# A minibinder for a viral sigma-70 region 4 protein

The target was a viral RNA polymerase sigma-70 region 4 domain-containing protein.

Target sequence: MTTKDYLNQISYYNKIIDNKLIEITQYKELSYSISAVVNEERVMSSSDPDKTGCGYVRLEQMEESLDKLIDKYIDVKNKIIEQIEQINNEDYYTVLFLRYVRKFTFEKIANETGWCWRQVHRIHAKALQAFEDKYGSEYL

Starting binder sequence: SEKEIDELLKFLRENPEEANNFDAPIIAYRLAKSLSAEVFVEYFDEFFEIKEKYEEEMAPYADDD

Predicted structure:
């Protein structure tokens, strides 16, 4: 895992969590739509209790999986923030935090810091190297 | 509560770039998970609509590093 990949874990987990939330939302919508149809008529026949029971068990499993993802995400995010905070260079700390924790574009980082775009990229490259020198043995 | 998630969505309508900041999806989930399925779906459909629209607007300017 590269240093950039390691620091991008916050963004990676956010995407997985978003996708799981989309799945849960779609599943809740399906379950709600099925209940509306059953209440109107005609679709009350057959083994609906088995399908209904299977449906809420699957939703509960999806929500449990999401809770585990959120716990893992929080642990990973807190560890990365602590590691960035331990870098003894204010400029490196600032660029890494804004880039990987706040998810700013390099243009927005330049605007917030007052650095030109090229200087932001130069500091970012040095900050990645400093982070790797200190923590690379944990993930490389 | 429903009031808190309404306020979150109002904030995100005004500041769509913040959808990935401050763990907004996680906060919204924790506020909405005890609500009815219909209410949950309404809030999250809008949440992801806001987020998708912003991502489409920013695609030409996206950094790839």
């Amino acid at each position: 895992m590269t240093t950039k990949d390691y620091l991008n874990q916050i963004s990676y987990y956010n995407k997985i969590i978003d996708n799981k939330l989309i799945e849960i939302t779609q599943y809740k919508e399906l379950s709600y739509s099925i209940s509306a149809v059953v209440n109107e008529e005609r679709v009350m026949s057959s083994s609906d209790p088995d399908k209904t029971g299977c449906g809420y068990v699957r939703l509960e499993q999806m929500e449990e999986s999401l809770d585990k993802l959120i716990d893992k995400y929080i642990d990973v995010k807190n560890k990365i923030i602590e590691q960035i905070e331990q870098i003894n260079n204010e400029d490196y700390y600032t660029v890494l935090f804004l880039r990987y924790v706040r998810k700013f574009t390099f243009e927005k980082i330049a605007n917030e810091t007052g650095w030109c775009w090229r200087q932001v990229h130069r500091i970012h490259a040095k900050a990645l190297q400093a982070f790797e020198d200190k923590y690379g043995s944990e993930y490389l | 509560s429903e009031k808190e998630i309404d306020e979150l969505l109002k904030f995100l309508r005004e500041n769509p770039e913040e959808a990935n900041n401050f763990d907004a999806p996680i906060i919204a989930y924790r506020l909405a998970k005890s609500l009815s399925a219909e209410v949950f779906v309404e809030y999250f459909d809008e949440f992801f609509e806001i987020k998708e629209k912003y991502e489409e607007e920013m695609a030409p300017y996206a950094d790839d590093d």

All structures and changes in binding described here were predicted by a computational model, and none was measured.

## Binder helices 3 and 4

The first trial, A37D+V41A, ranked higher than the starting design. Both positions lay on binder helix 4. Ala37 had rested against target Lys28, and Asp37 kept that contact while adding a salt bridge to the lysine's positive charge. Val41 had touched target Thr25, Lys28 and Glu29, whereas the smaller Ala41 reached only Glu29. Farther away, binder Phe22 gained contacts with target Ile10, Ser11 and Asn14. The gain could not be assigned to either mutation alone, and both were carried forward.

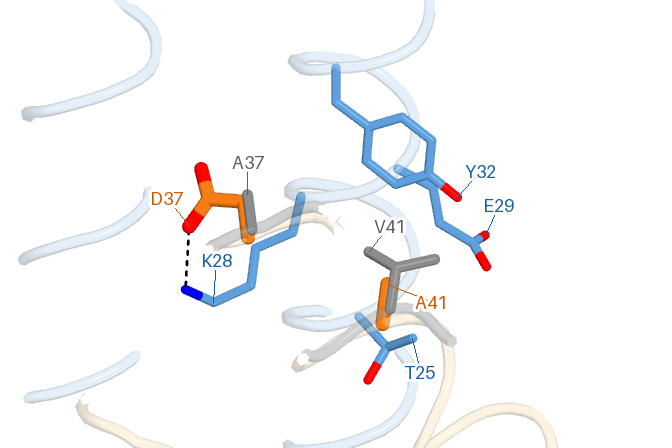
A37D+V41A beside target Thr25, Lys28, Glu29 and Tyr32, with old side chains in gray, new ones in orange and target residues in blue. Each close-up shows one of several predicted models, with close polar atoms joined by dashes; only those that persist from model to model count as bonds in the text.

I26K, on binder helix 3, came out behind the best design so far in the prediction. Ile26 had sat among target Ile17, Ile70 and Tyr73. Lys26 still lay against them and added a hydrogen bond to target Asn14, while binder Phe22 lost its backbone hydrogen bond to that same asparagine. Placing a charge in such a hydrophobic patch probably cost more than the new bond returned, and Ile26 was kept.

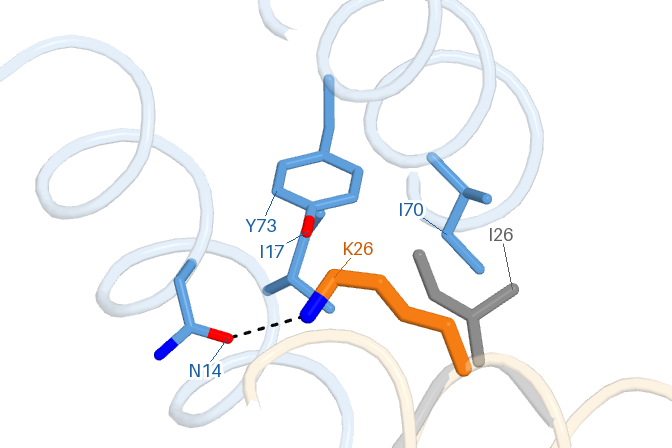
I26K among target Asn14, Ile17, Ile70 and Tyr73.

With F40H+K51R, both on helix 4, the modelled interaction got much weaker. Binder Phe40 had covered target Ile24 and Lys28, but the smaller, more polar histidine met only Lys28. Arg51 preserved the salt bridge that Lys51 had made with target Asp18, although binder Phe48 lost touch with that aspartate. Reduced hydrophobic cover over Ile24 was a plausible cause, but neither mutation was tested separately. The pair was dropped.

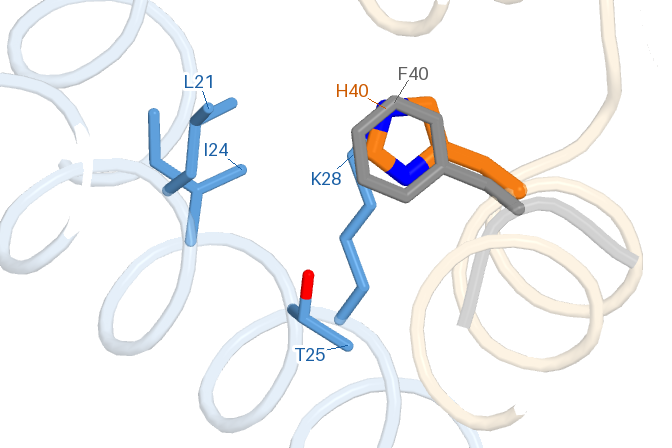
F40H facing target Leu21, Ile24, Thr25 and Lys28.

A28I, on helix 3, was favored by the calculation. Neither alanine nor isoleucine at this binder position made lasting contact with the target, so any effect was presumably indirect. Binder Asn21 now touched target Arg102, and binder Asp23 regained a contact with target Tyr73 lost in the first trial, while binder Phe22 let go of target Ile10, Ser11 and Asn14. The larger side chain may have adjusted how the binder's helices sat together, though the contacts did not establish this. A28I became part of the best design so far.

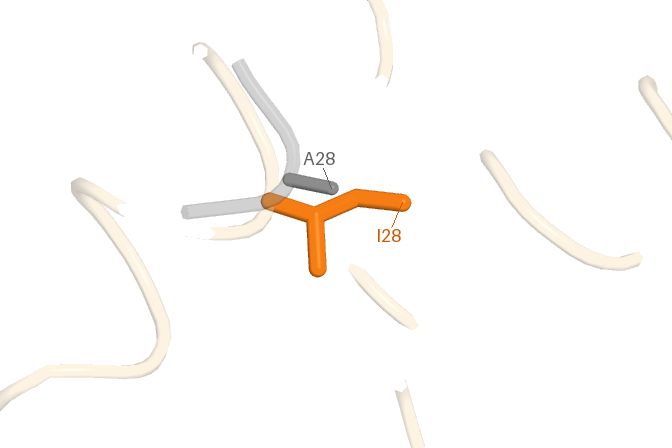
A28I on the binder, with no target residue near enough to be drawn.

## Along binder helix 4 and across to helix 3

E38K left the ranking about where it was. Binder Glu38, early in helix 4, had leaned on target Tyr32, and lysine did the same. Since reversing the charge made little difference, the contact probably relied on the carbon portion of the side chain meeting the aromatic ring. The mutation was not retained.

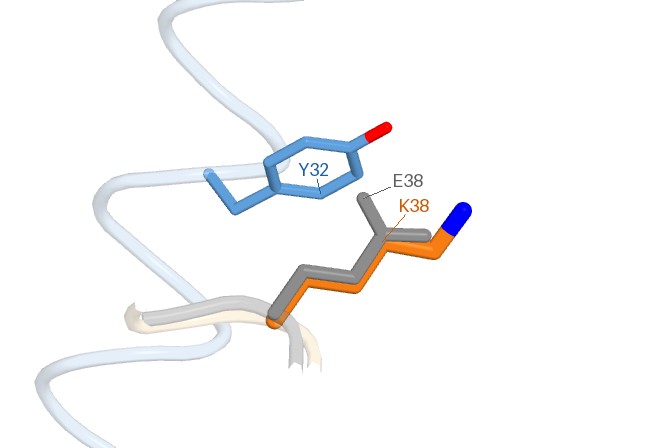
E38K next to target Tyr32.

F44I+D45N came out roughly level with the best design so far. On helix 4, Ile44 took over the contacts of Phe44 with target Leu21 and Thr25, and binder Phe40 now reached Leu21 as well. Binder Asp45 had sat close to the like charge of target Glu29, and Asn45 replaced that pairing with a hydrogen bond. Although this looked chemically sensible, the mutations together brought no predicted benefit and were set aside.

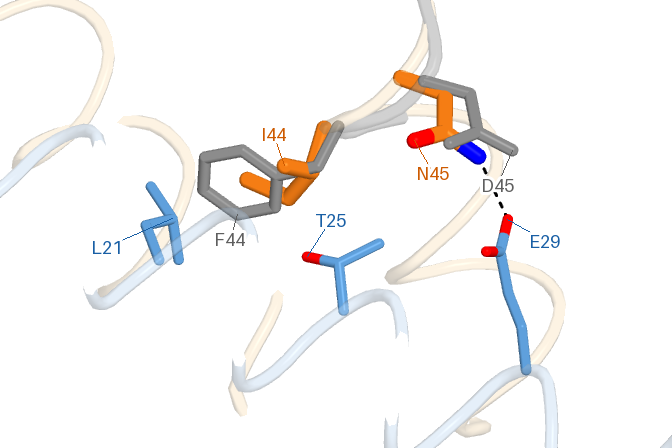
F44I+D45N opposite target Leu21, Thr25 and Glu29.

The calculation strongly disfavored I26Y+A41M. On helix 3, Tyr26 held on to target Ile70 but lost the contacts Ile26 had made with target Ile17 and Tyr73. On helix 4, Met41 extended beyond alanine's contact with target Glu29 to reach target Thr25, Lys28 and Tyr32. The long, rigid tyrosine may have fitted poorly where isoleucine had nestled, although crowding by methionine could not be excluded. Neither mutation was kept.

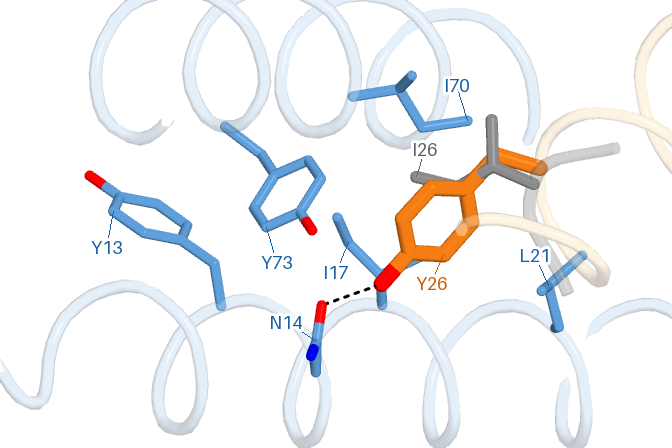
I26Y with target Tyr13, Asn14, Ile17, Leu21, Ile70 and Tyr73.

F44R ranked far lower than the best design so far. Binder Phe44 had lain over target Leu21 and Thr25, but the model could not place the arginine variant reliably, so its contacts were unknown. A likely explanation was that a charged group, which needs water or polar partners, did not suit this largely nonpolar stretch of the target helix. Phe44 stayed.

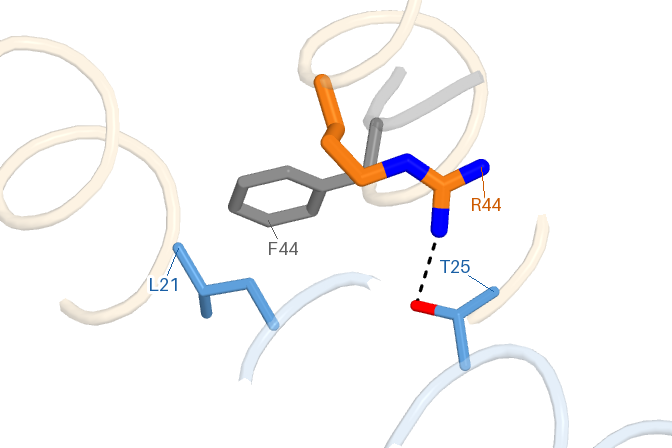
F44R shown with target Leu21 and Thr25.

A41V, which restored the starting residue, made no appreciable difference to the prediction. Binder Val41 again touched target Thr25 and Lys28 in addition to Glu29, and binder Phe40 recovered its contact with Thr25. Meanwhile, binder Tyr29 lost a hydrogen bond to target Asp67. The wider contact thus gave no net advantage, and the result suggested that alanine was not needed to sustain the first trial's gain. Ala41 remained in place.

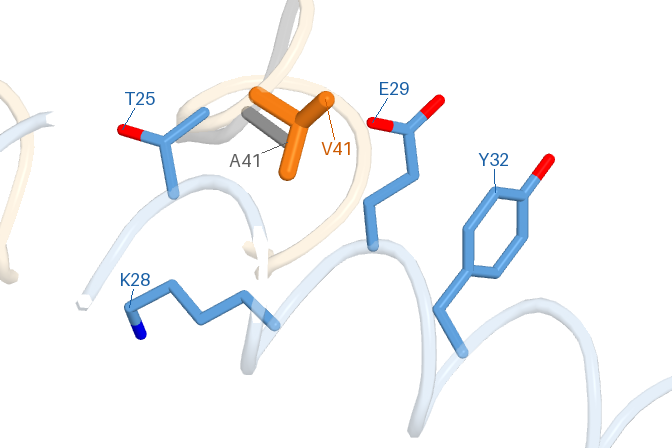
A41V near target Thr25, Lys28, Glu29 and Tyr32.

After F44V, the modelled interaction was about as strong as before. Valine, though much smaller than phenylalanine, still met target Leu21 and Thr25, and binder Phe40, one helical turn away, gained a contact with Leu21. Set beside the arginine result, this suggested that hydrophobic character mattered more at position 44 than size or an aromatic ring. The mutation was not carried forward.

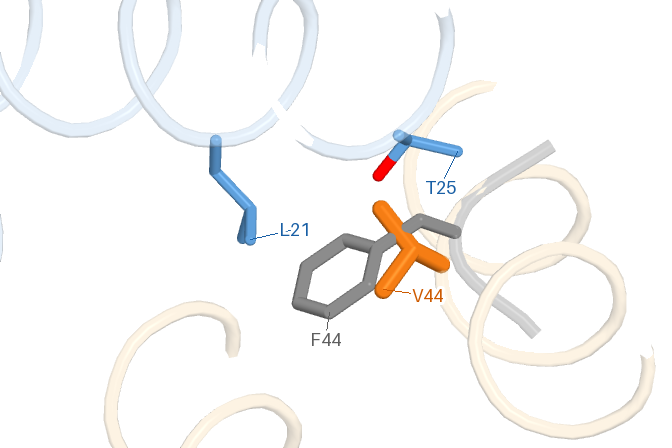
F44V facing target Leu21 and Thr25.

## The starts of binder helices 3 and 4, and the tail

D23Y came out behind in the prediction. At the start of helix 3, binder Asp23 had touched and hydrogen-bonded to target Tyr73 and formed a salt bridge with target Lys77. Tyr23 gave these up and only grazed target Ile74 and Asn78. Binder Phe22 picked up contacts with Tyr73 and Lys77, while binder Asn21 parted from target Arg102. The site appeared to prefer a small carboxylate able to pair with both a hydroxyl and a positive charge, and Asp23 was retained.

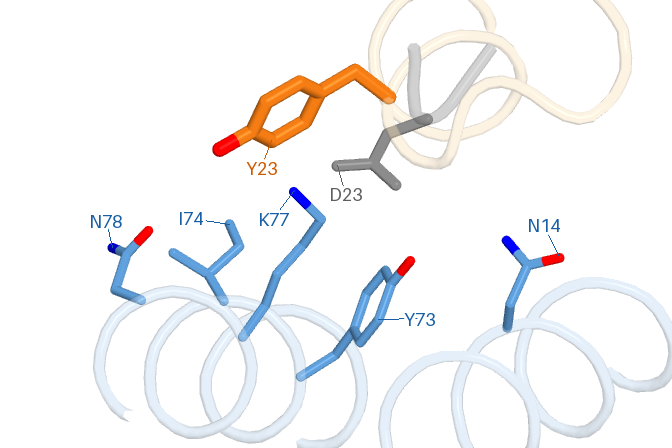
D23Y with target Asn14, Tyr73, Ile74, Lys77 and Asn78.

E38Y was neither favored nor disfavored by the calculation. Like the glutamate before it, binder Tyr38 rested against target Tyr32. Two aromatic rings can associate well, but this pairing engaged no further part of the target, and it was not adopted.

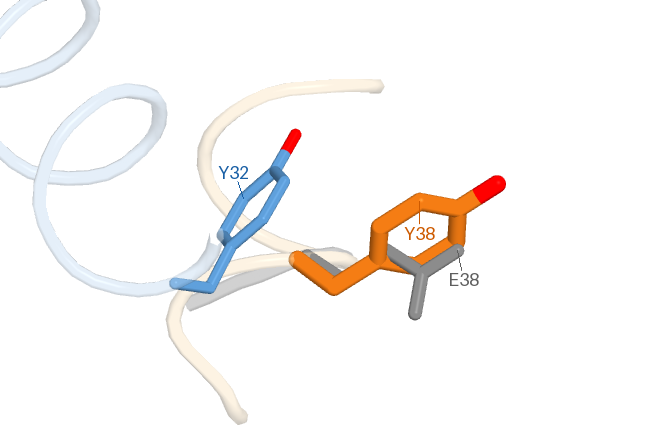
E38Y alongside target Tyr32.

E38D ranked about the same as the best design so far. The shorter acid still reached target Tyr32. With glutamate, lysine, tyrosine and aspartate all faring alike, binder position 38 seemed to be a tolerant site at the rim of the interface. Glu38 was left as it was.

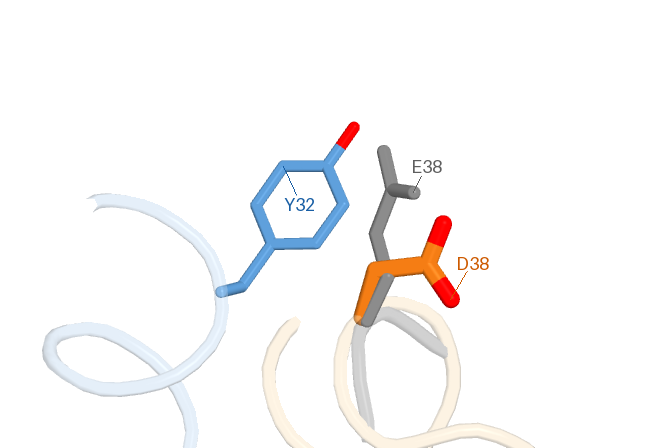
E38D beside target Tyr32.

D64E, in the binder's acidic C-terminal tail, left the modelled interaction essentially unchanged. Neither Asp64 nor Glu64 held a persistent contact with the target. Lengthening the side chain by one carbon while keeping its charge presumably had little to act on, and the mutation was not kept.

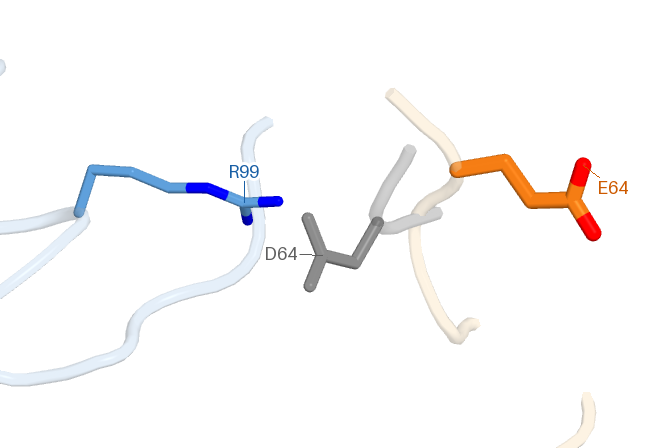
D64E shown with target Arg99.

## Binder helix 4 and the loop before helix 3

F44I, this time alone, came out about even in the prediction. Isoleucine preserved the contacts of binder Phe44 with target Leu21 and Thr25, and a salt bridge appeared elsewhere between binder Arg30 and target Asp71. As with valine, a branched hydrophobic side chain seemed an adequate substitute for the ring. The best design so far kept Phe44.

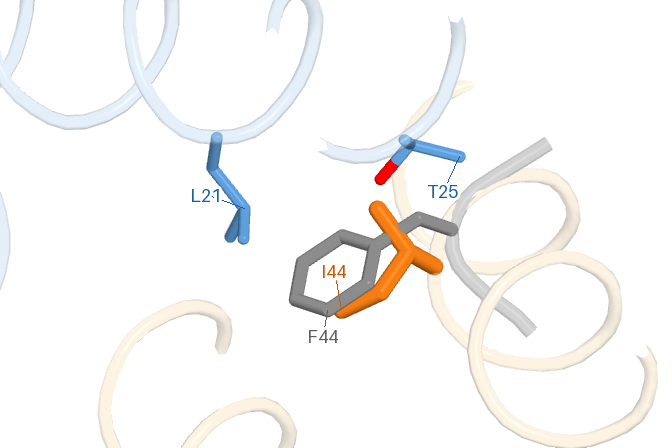
F44I against target Leu21 and Thr25.

D37A+F44I produced no clear shift in rank. Binder Ala37 still touched target Lys28 but could not form the salt bridge made by Asp37. Ile44 again met target Leu21 and Thr25, with binder Phe40 joining it on Leu21. Because F44I alone had been neutral, the salt bridge appeared dispensable in this setting. Each half of the first trial had now been reversed without evident cost, leaving that early gain unexplained. Asp37 and Phe44 were retained.

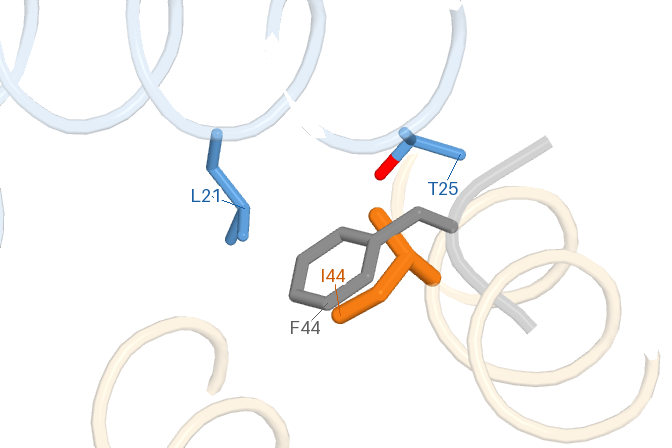
F44I, from D37A+F44I, with target Leu21 and Thr25.

With F22P, the modelled interaction got stronger. In the best design so far, Phe22 had occupied the loop before helix 3 without a stable hold on the target. Pro22 settled against target Ile10, Asn14, Tyr73 and Lys103. Binder Glu17 also gained a salt bridge with target Lys108, and binder Lys51 a hydrogen bond to Asn14, while binder Asn21 left target Arg102 and binder Asp23 lay less closely against Tyr73. Proline's compact ring and restricted backbone may have held the loop in a shape that matched this surface. F22P was carried forward.

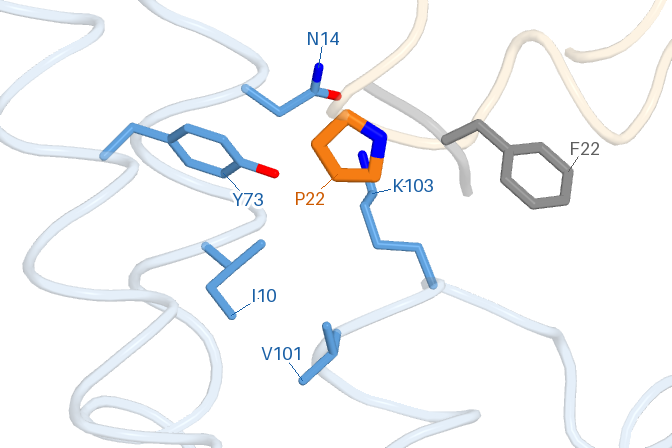
F22P among target Ile10, Asn14, Tyr73, Val101 and Lys103, with the old binder superimposed on the new pose.

F48R ranked lower than the best design so far. On helix 4, binder Phe48 had spread across target Asp18, Leu21 and Ile22. Arg48 kept only Ile22 and formed no salt bridge with the nearby Asp18, and binder Lys51 lost its hydrogen bond to target Asn14. The loss of a broad nonpolar surface over Leu21 probably contributed, and the mutation was discarded.

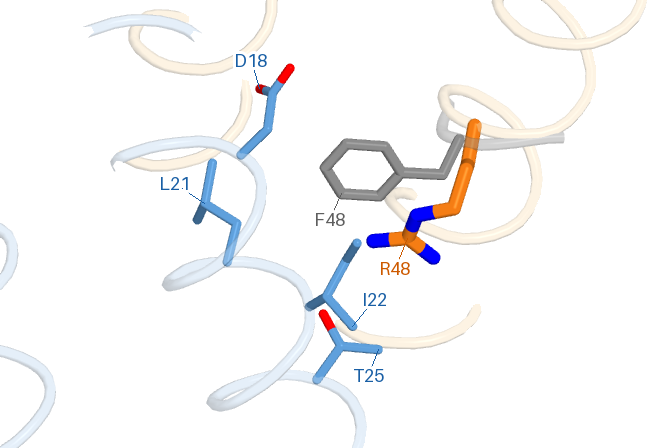
F48R opposite target Asp18, Leu21, Ile22 and Thr25.

## The whole interface

The best design overall carried F22P+A28I+A37D+V41A. It ranked far higher than the starting design, and its interface was predicted with confidence.

Final binder sequence: SEKEIDELLKFLRENPEEANNPDAPIIIYRLAKSLSDEVFAEYFDEFFEIKEKYEEEMAPYADDD

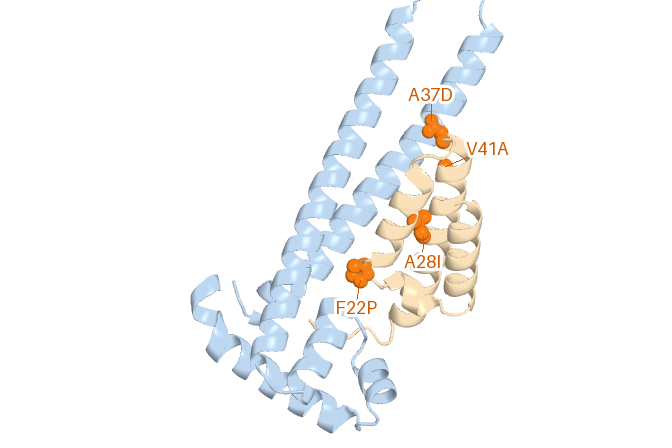
The final complex, with the target in pale blue, the binder in pale orange and the side chains of F22P+A28I+A37D+V41A as orange spheres.

The predictions favored a hydrophobic face against the target's helices. Binder Ile26 covered target Ile17, Ile70 and Tyr73, while binder Phe40, Phe44 and Phe48 lined the strip formed by target Leu21, Ile22, Ile24 and Thr25. Isoleucine or valine served about as well at position 44. Around this face, the calculation preferred binder Asp23 for target Tyr73 and Lys77, proline at binder position 22, and isoleucine at binder position 28, apparently as indirect support.

Binder Tyr29 on target Leu21, Leu66 and Ile70, binder Lys51 on target Asp18, and binder Asp63 on target Arg99 also belonged to the interface, though no trial isolated their value. Binder positions 37, 38 and 64 tolerated the residues tried, and position 41 accepted alanine or valine.

The predictions argued against lysine at binder position 26, arginine at 44 or 48, and tyrosine at 23, as well as the combinations F40H+K51R and I26Y+A41M. Overall, they favored nonpolar side chains over the target's hydrophobic patches, with charged groups kept to the edges where they could find polar partners.